The starting design was a nanobody (VHH) directed at an acylphosphatase from Bacillota.

Target: MNFFKKFQTKYPKNPISATTEPLPIGDEVRMHYRFTGLVQGVGFRVEMWRRAMNMKLTGWVKNNFDGSVDAELQGPRQRIEKLIQQMHEIPRIHIETMDCQEIPLQEESEFELLNY

Starting nanobody: QVKLEESGGGSVQTGGSLRLTCAASGRTDSVVIVGWFRQAPGKEREFVSGILKKGTILGYADSVKGRFTISRDNAKNTVDLQMNSLKPEDTAIYYCAALKTFPLTFREENFDYWGQGTQVTVSS

Computed backbone of the complex, before any changes:
């Protein structure tokens, strides 16, 4: 049996999951966010990193010494909007305030989970 | 359908305070954001502040930081804007607005529902 004949590609008939939504496309933007509240020690950075990776966004997220979290997200507008909405829906995370600002794009290939 | 009604506007002297209230009615279960905008004479409508259903505050315009406070009362289905240390520059029509989605920025074209506005006048 030729092992490489299974790379004779079948066009996917069924996605990996039963419900798949394609990633939105659109003009790239870059956003800076600052979050306050119960946002450290609750998995905030990991939850954002995981979603950014799944949505192919670039940027970074880090804890600040004052208990807040800063993040920068770059990619299509609709993906950033969806990610931020999802962060507000995580029950263990309590965001008291969120400030946002559009900032200039950067050349960037990954989303970093920053320690500090 | 979402209906928004503002109240609490009026005239005060510089340094005074007013509390605006936005009452939402109708199909409000899908509303994500309620915000306040204002429009001074001859100027474009600007975002003042916003608040999520669960109470997250979405910032303040730089010109009002430290003086204005947004809050919500889910039992009354109202969103208030407490305005302290008022200045003549705060004179404007104040509008309540609502959104069912989560935008990147809080620009007037992103809001789906609007109240009729309430006049705030701050005299010298």
């Amino acid at each position: 049996m030729n092992f490489f004949k299974k790379f004779q590609t079948k066009y996917p008939k069924n996605p990996i999951s039963a419900t798949t939504e394609p990633l939105p496309i659109g003009d790239e933007v870059r956003m800076h966010y600052r979050f306050t509240g119960l946002v450290q020690g609750v998995g905030f950075r990991v939850e954002m990193w995981r979603r950014a990776m799944n949505m192919k966004l670039t940027g970074w997220v880090k804890n600040n010494f004052d208990g807040s979290v800063d993040a920068e997200l770059q990619g299509p507008r609709q993906r950033i909007e969806k990610l931020i909405q999802q962060m507000h829906e995580i029950p263990r995370i309590h965001i008291e305030t969120m400030d946002c600002q559009e900032i200039p794009l950067q050349e960037e290939s990954e989303f970093e989970l920053l320690n500090y | 359908q979402v209906k928004l009604e503002e109240s609490g506007g009026g005239s005060v002297q510089t340094g005074g305070s007013l509390r605006l209230t936005c009452a939402a009615s109708g199909r409000t279960d899908s509303v994500v954001i309620v915000g306040w905008f204002r429009q001074a004479p001859g100027k474009e409508r600007e975002f003042v502040s916003g608040i999520l259903k669960k109470g997250t505050i979405l910032g303040y315009a730089d010109s009002v930081k430290g003086r204005f406070t947004i809050s919500r009362d889910n039992a009354k289905n109202t969103v208030d804007l407490q305005m302290n240390s008022l200045k003549p520059e705060d004179t404007a029509i104040y509008y309540c607005a609502a959104l069912k989605t989560f935008p990147l920025t809080f620009r007037e074209e992103n809001f789906d529902y609007w109240g009729q506005g309430t006049q705030v006048t701050v005299s010298s």

Residues are numbered sequentially along each chain, not by an antibody scheme. The nanobody sat on the target through two loops. CDR2 ran beside the target strand spanning Ile95 to Cys100, pairing backbone to backbone and reaching His88 on a neighbouring helix. CDR3 laid its Phe102 and Leu104 against that helix, while its Phe106 met target Cys100.

All structures and binding effects here were computed, not measured. Each mutant was made from the best design so far, called the reference, and compared with it.

## Mutant 1: position 59

The edit put valine in place of Gly59, a CDR2 residue that grazed target Met98 and Asp99. The modelled interface deteriorated sharply, and the edit was dropped. No reliable binding arrangement emerged. Glycine has no side chain, so it may have left room that the neighbouring strand needed.

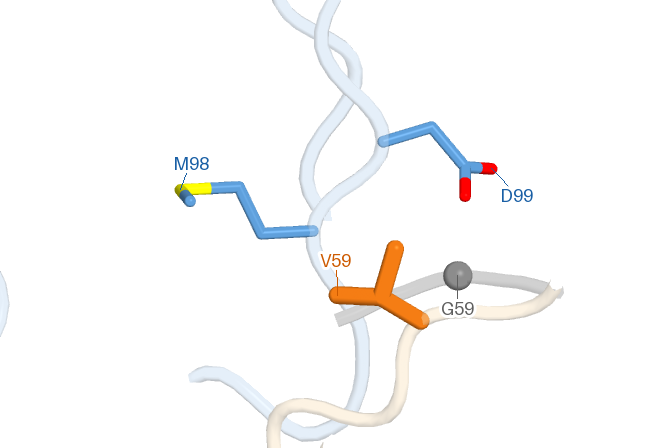
Valine in place of Gly59, overlaid on the reference pose near target Met98 and Asp99, with the old side chain gray, the new one orange and target residues blue. Throughout, dashed lines are the polar contacts of just the one model drawn; the text follows the consensus of the predictions, so the two can differ.

## Mutant 2: positions 56 and 57

CDR2 received isoleucine in place of Thr56 and valine in place of Ile57. Thr56 had rested against target His88, Ile95 and Thr97 and hydrogen-bonded to the Ile95 backbone; Ile57 had paired with the backbone of target Glu96 and Met98. Predicted binding was far weaker, and neither edit was kept. The nanobody could not be placed reliably. Losing threonine's hydroxyl was a plausible cause, though the edits were not separated.

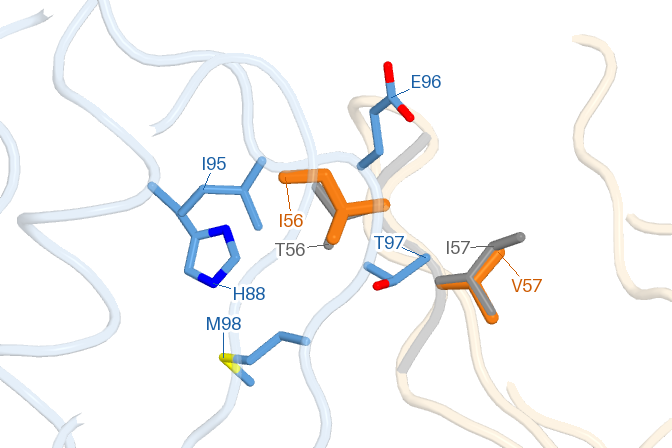
Isoleucine at 56 and valine at 57, overlaid on the reference pose by target His88 and Ile95 to Met98.

## Mutant 3: positions 57 and 58

Valine in place of the strand-pairing Ile57 came with isoleucine in place of Leu58, which brushed target Met98. The modelled interface was essentially unchanged, so the reference stayed. Val57 preserved the pairing, Ile58 remained peripheral, and the nanobody's Gly59 added a backbone hydrogen bond with target Met98. Backbone pairing can survive a side-chain swap, and this tolerance pointed to position 56 as the likelier problem in mutant 2.

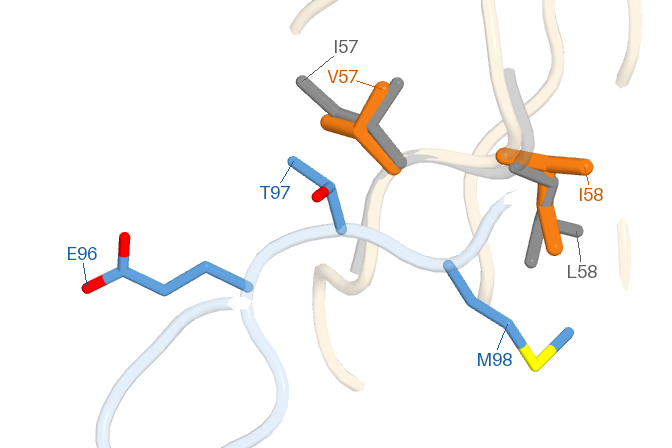
Valine at 57 and isoleucine at 58 beside target Glu96, Thr97 and Met98.

## Mutant 4: positions 57 and 104

This mutant carried glutamine in place of Ile57 and methionine in place of Leu104. Ile57 had paired with the target strand; Leu104 had touched target Val29, Met31, Arg77, Ile80 and Glu81, its backbone hydrogen-bonding to Glu81.

Predicted binding was about the same, and neither edit was retained. Gln57 kept the pairing and met target Thr97. Met104 kept the backbone bond and lay against target Tyr33, Ile80, Glu81 and Ile84, apparently a workable substitute for leucine. A salt bridge also formed between nanobody Lys65 and target Asp99, a reminder that new contacts need not bring a net gain.

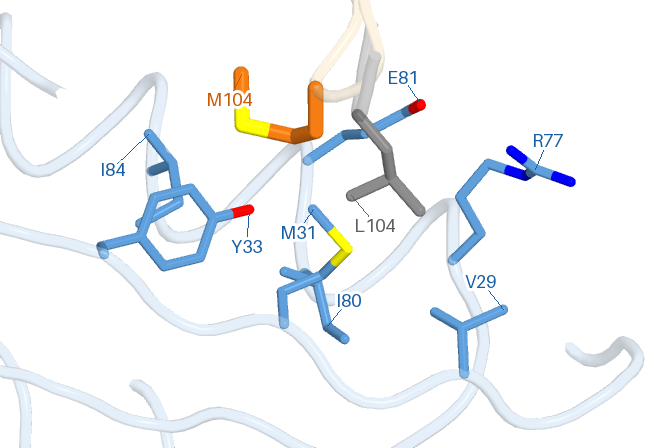
Methionine in place of Leu104 among target Val29, Met31, Tyr33, Arg77, Ile80, Glu81 and Ile84.

## Mutant 5: position 103

CDR3 took serine in place of Pro103, which only skimmed target Glu81. The modelled interface improved greatly, and this mutant became the reference.

Ser103 itself was still marginal to the interface, but other nanobody residues shifted. Thr56 gained a hydrogen bond to target His88, Ile57 met target Thr97, and Phe102 exchanged target Met98 for Glu81. Leu104 left target Val29 and Met31. Proline restricts the backbone, so removing it may have let the loop settle more favourably.

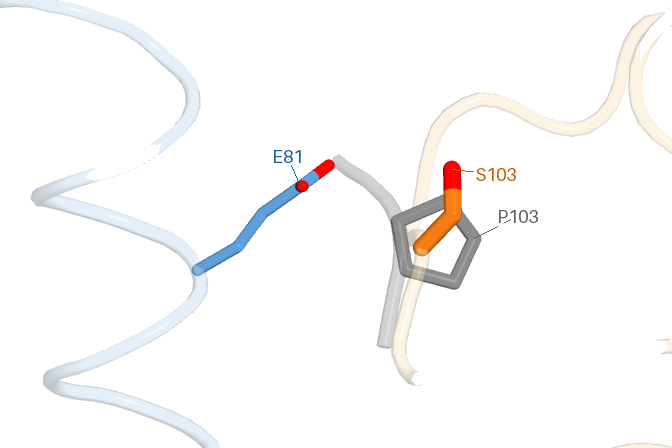
Serine in place of Pro103 near target Glu81.

## Mutant 6: position 110

The edit was glutamate in place of Asn110, a CDR3 residue without lasting target contact. It was expected neither to help nor to hurt, and was not kept. Glu110 also stayed clear of the target, probably leaving its charge with little to act on.

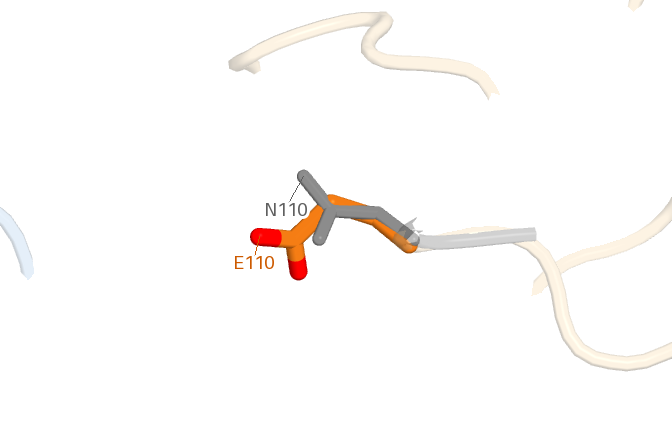
Glutamate in place of Asn110, with no target residue close enough to draw.

## Mutant 7: position 56

Leucine went in place of Thr56, which now hydrogen-bonded to both target His88 and the target Ile95 backbone. The mutant was predicted to bind far more weakly and was discarded. It had no dependable pose. This single edit showed that the position mattered, probably because leucine is bulkier and lacks a hydroxyl.

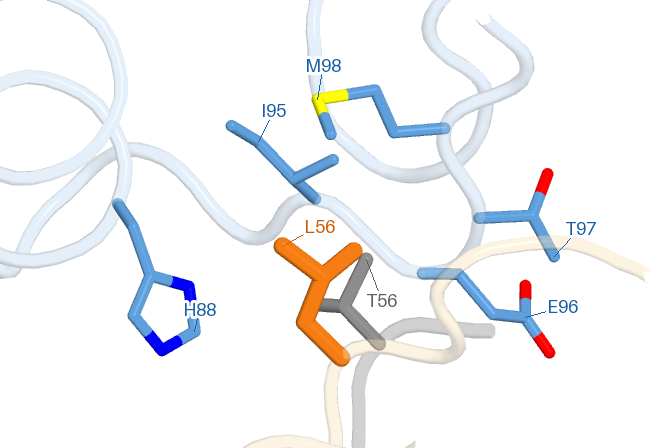
Leucine in place of Thr56 by target His88 and Ile95 to Met98.

## Mutant 8: positions 56 and 104

Tryptophan in place of Thr56, the partner of target His88 and Ile95, accompanied glycine in place of Leu104, which lay against target Glu81, Ile84 and Met98. Together they were expected to hurt severely, and the reference stood. No convincing complex formed. Crowding at 56 and lost hydrophobic contact at 104 could each have contributed.

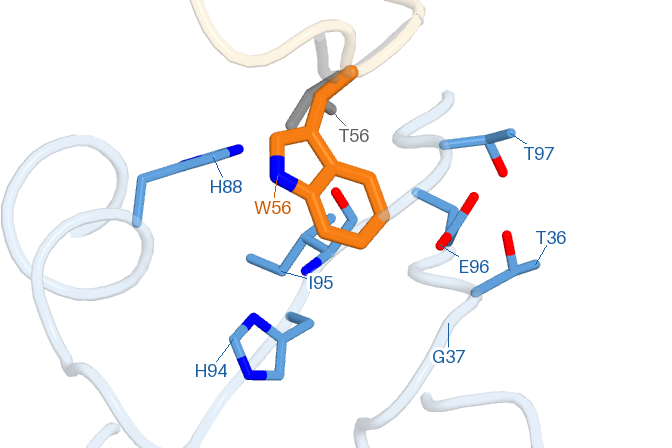
Tryptophan in place of Thr56, overlaid on the reference pose near target Thr36, Gly37, His88 and His94 to Thr97.

## Mutant 9: positions 31 and 105

The nanobody received isoleucine in place of Val31, a CDR1 residue away from the target, and glutamine in place of Thr105, which hydrogen-bonded to target Arg77. Tighter binding was predicted, and both edits entered the reference. Ile31 made no persistent contact, while Gln105 leaned on Arg77 without the hydrogen bond. These contacts did not explain the gain, and neither edit could be credited alone.

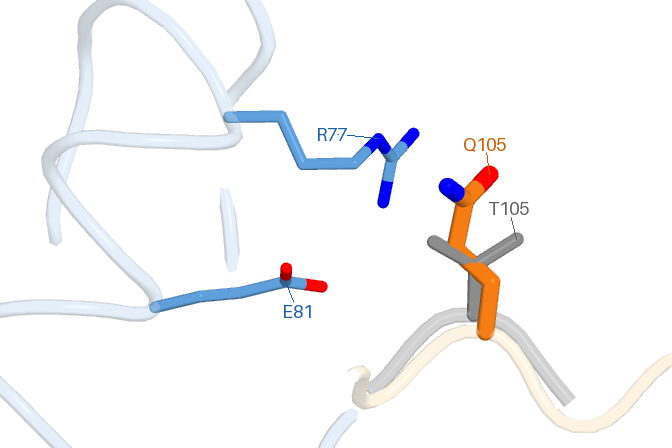
Glutamine in place of Thr105 beside target Arg77 and Glu81.

## Mutant 10: position 56

Leucine in place of Thr56 was tried on the updated reference, where threonine still bonded to target His88 and Ile95. The modelled interface deteriorated drastically, and threonine stayed. Again no trustworthy pose appeared, suggesting that the recent edits had not eased the need for a small polar side chain.

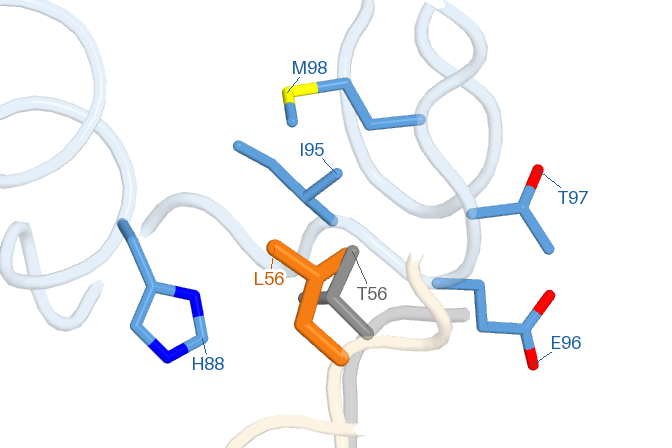
Leucine in place of Thr56 near target His88, Ile95, Glu96, Thr97 and Met98.

## Mutant 11: position 104

The edit put phenylalanine in place of Leu104, which nestled against target Tyr33, Glu81, Ile84 and Met98. This mutant was predicted to bind more weakly and was set aside. Phe104 kept the backbone bond to Glu81 and reached target Cys100 but lost Tyr33. Nearby, nanobody Phe102 traded target Glu81 for His88. A rigid ring may have fitted this hydrophobic patch less well than an aliphatic chain.

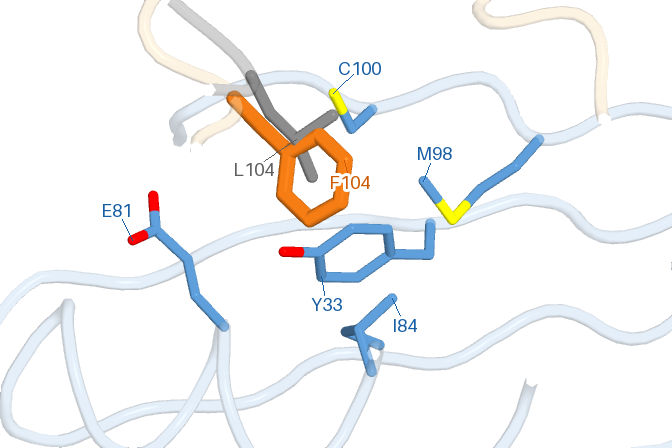
Phenylalanine in place of Leu104 among target Tyr33, Glu81, Ile84, Met98 and Cys100.

## Mutant 12: positions 58 and 59

Valine in place of Leu58 was combined with lysine in place of Gly59. Both old residues had lightly touched target Met98, and Gly59 also Asp99. Predicted binding weakened greatly, so both edits were dropped. Val58 rested against Met98, but Lys59 found no stable partner, despite the acidic Asp99 nearby. Mutant 1 made position 59 the likelier cause, without proving it.

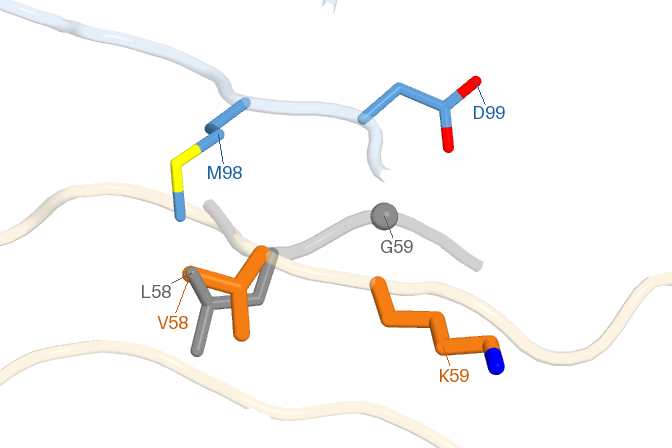
Valine at 58 and lysine at 59 near target Met98 and Asp99.

## Mutant 13: positions 52 and 57

Here lysine stood in place of Leu52, which contacted target His88, and leucine in place of Ile57, which paired with the target strand and touched its Thr97. The pair was expected to hurt badly and was not carried forward. The docking became uncertain. Since position 57 had accepted other residues, suspicion fell on the charge introduced at 52, though it was never tested alone.

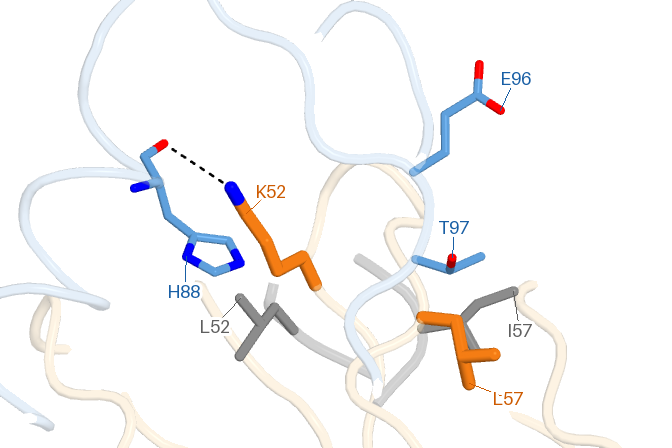
Lysine at 52 and leucine at 57 with target His88, Glu96 and Thr97.

## Mutant 14: positions 59 and 104

Arginine in place of Gly59, at the fringe of target Met98 and Asp99, came with serine in place of Leu104, which covered target Tyr33, Glu81, Ile84 and Met98. The modelled interface deteriorated, leaving the reference unchanged.

Arg59 paired with the Met98 backbone and touched Asp99. Ser104 hydrogen-bonded to target Arg77 and Glu81 but gave up Tyr33, Ile84 and Met98. Polar bonds may not have repaid the lost hydrophobic contact, although Arg59 could also have been responsible.

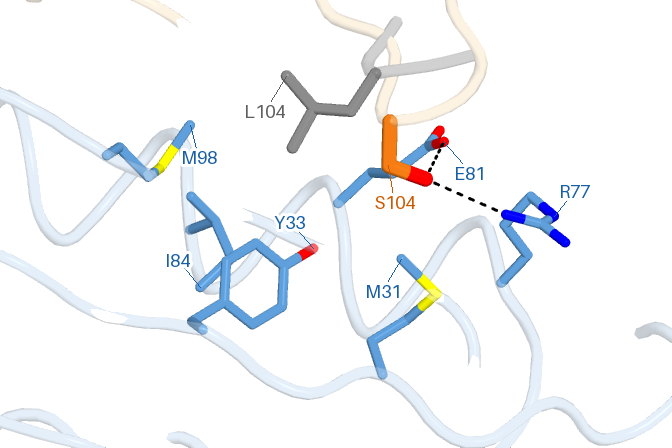
Serine in place of Leu104 with target Met31, Tyr33, Arg77, Glu81, Ile84 and Met98.

## Mutant 15: positions 55 and 102

The edits were glutamine in place of Gly55, which grazed target Glu96, and tyrosine in place of Phe102, which lay across target Glu81, Ile84 and Gln85. Weaker binding was predicted, and neither was kept. Gln55 remained peripheral, Tyr102 retained only Gln85, and nanobody Thr56 shifted its packing from target His88 to Met98. The added hydroxyl may have displaced the ring, but an effect of Gln55 could not be excluded.

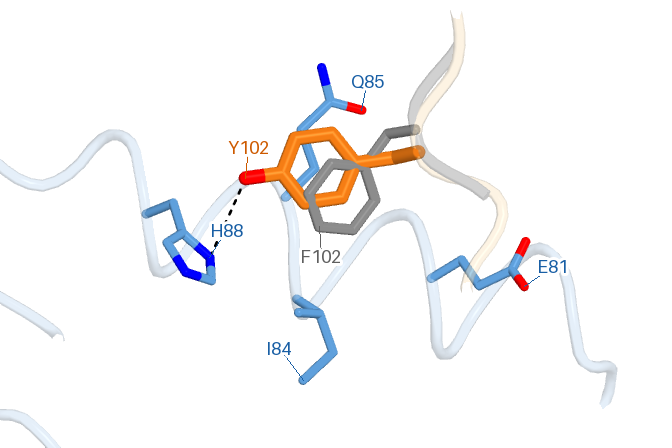
Tyrosine in place of Phe102 by target Glu81, Ile84, Gln85 and His88.

## Mutant 16: position 59

Glutamate went in place of Gly59, beside target Met98 and Asp99. The edit was expected to hurt, and glycine stayed. Glu59 paired with the Met98 backbone but brought its negative charge close to Asp99. Repulsion could be only part of the explanation, because mutants with neutral or positive residues here also fared poorly. Any side chain may have been awkward to accommodate.

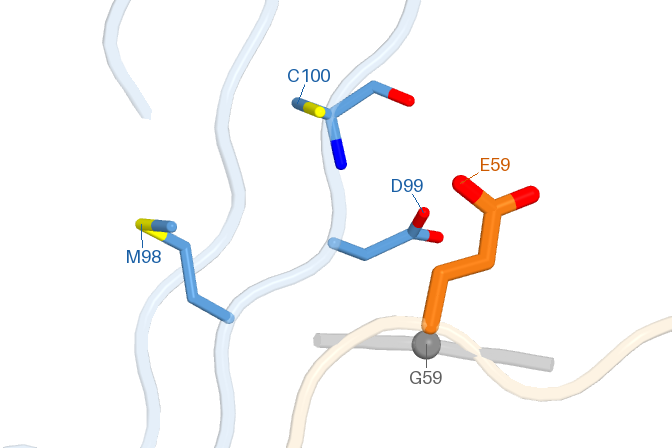
Glutamate in place of Gly59 near target Met98, Asp99 and Cys100.

## Mutant 17: position 102

CDR3 took histidine in place of Phe102, whose ring spanned target Glu81, Ile84 and Gln85. The modelled interface deteriorated steeply, and the edit was discarded. Like tyrosine, histidine retained only Gln85. Both are more polar than phenylalanine, suggesting that this stretch of helix preferred a wholly nonpolar ring.

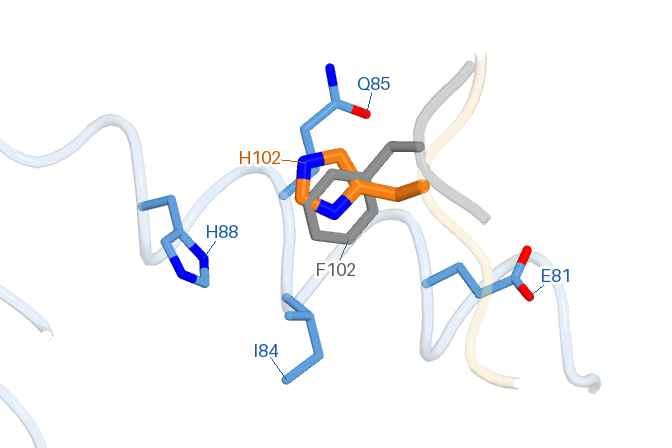
Histidine in place of Phe102 by target Glu81, Ile84, Gln85 and His88.

## The overall best

Mutant 9 was the best design, carrying isoleucine in place of Val31, serine in place of Pro103 and glutamine in place of Thr105. It had a confidently modelled interface and was predicted to bind far more tightly than the starting nanobody.

Final nanobody: QVKLEESGGGSVQTGGSLRLTCAASGRTDSIVIVGWFRQAPGKEREFVSGILKKGTILGYADSVKGRFTISRDNAKNTVDLQMNSLKPEDTAIYYCAALKTFSLQFREENFDYWGQGTQVTVSS

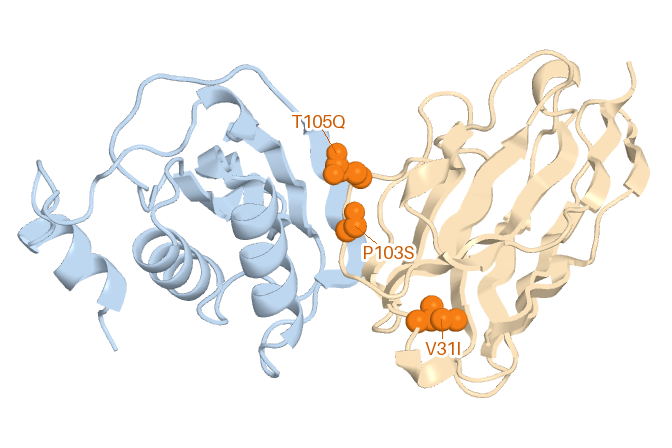
The final complex, with the target pale blue, the nanobody pale orange and side chains differing from the start as orange spheres.

Along the target's strand, the predictions favoured a CDR2 with small, hydrogen-bonding Thr56 at target His88 and Ile95, backbone pairing through position 57, and glycine at 59. Isoleucine, valine and glutamine all appeared acceptable at 57. The nanobody's Leu52 and Lys54 completed the contact around His88.

On the target's helix, they favoured a nonpolar ring at nanobody position 102 and an aliphatic chain at 104, reaching target Tyr33, Ile84 and Met98 while its backbone bonded to Glu81. Serine was preferred to proline between them, and Gln105 against target Arg77 was favoured together with Ile31. The predictions argued against larger hydrophobic residues at 56, side chains at 59, polar rings at 102 and phenylalanine at 104, and less certainly against lysine at 52 or very small residues at 104.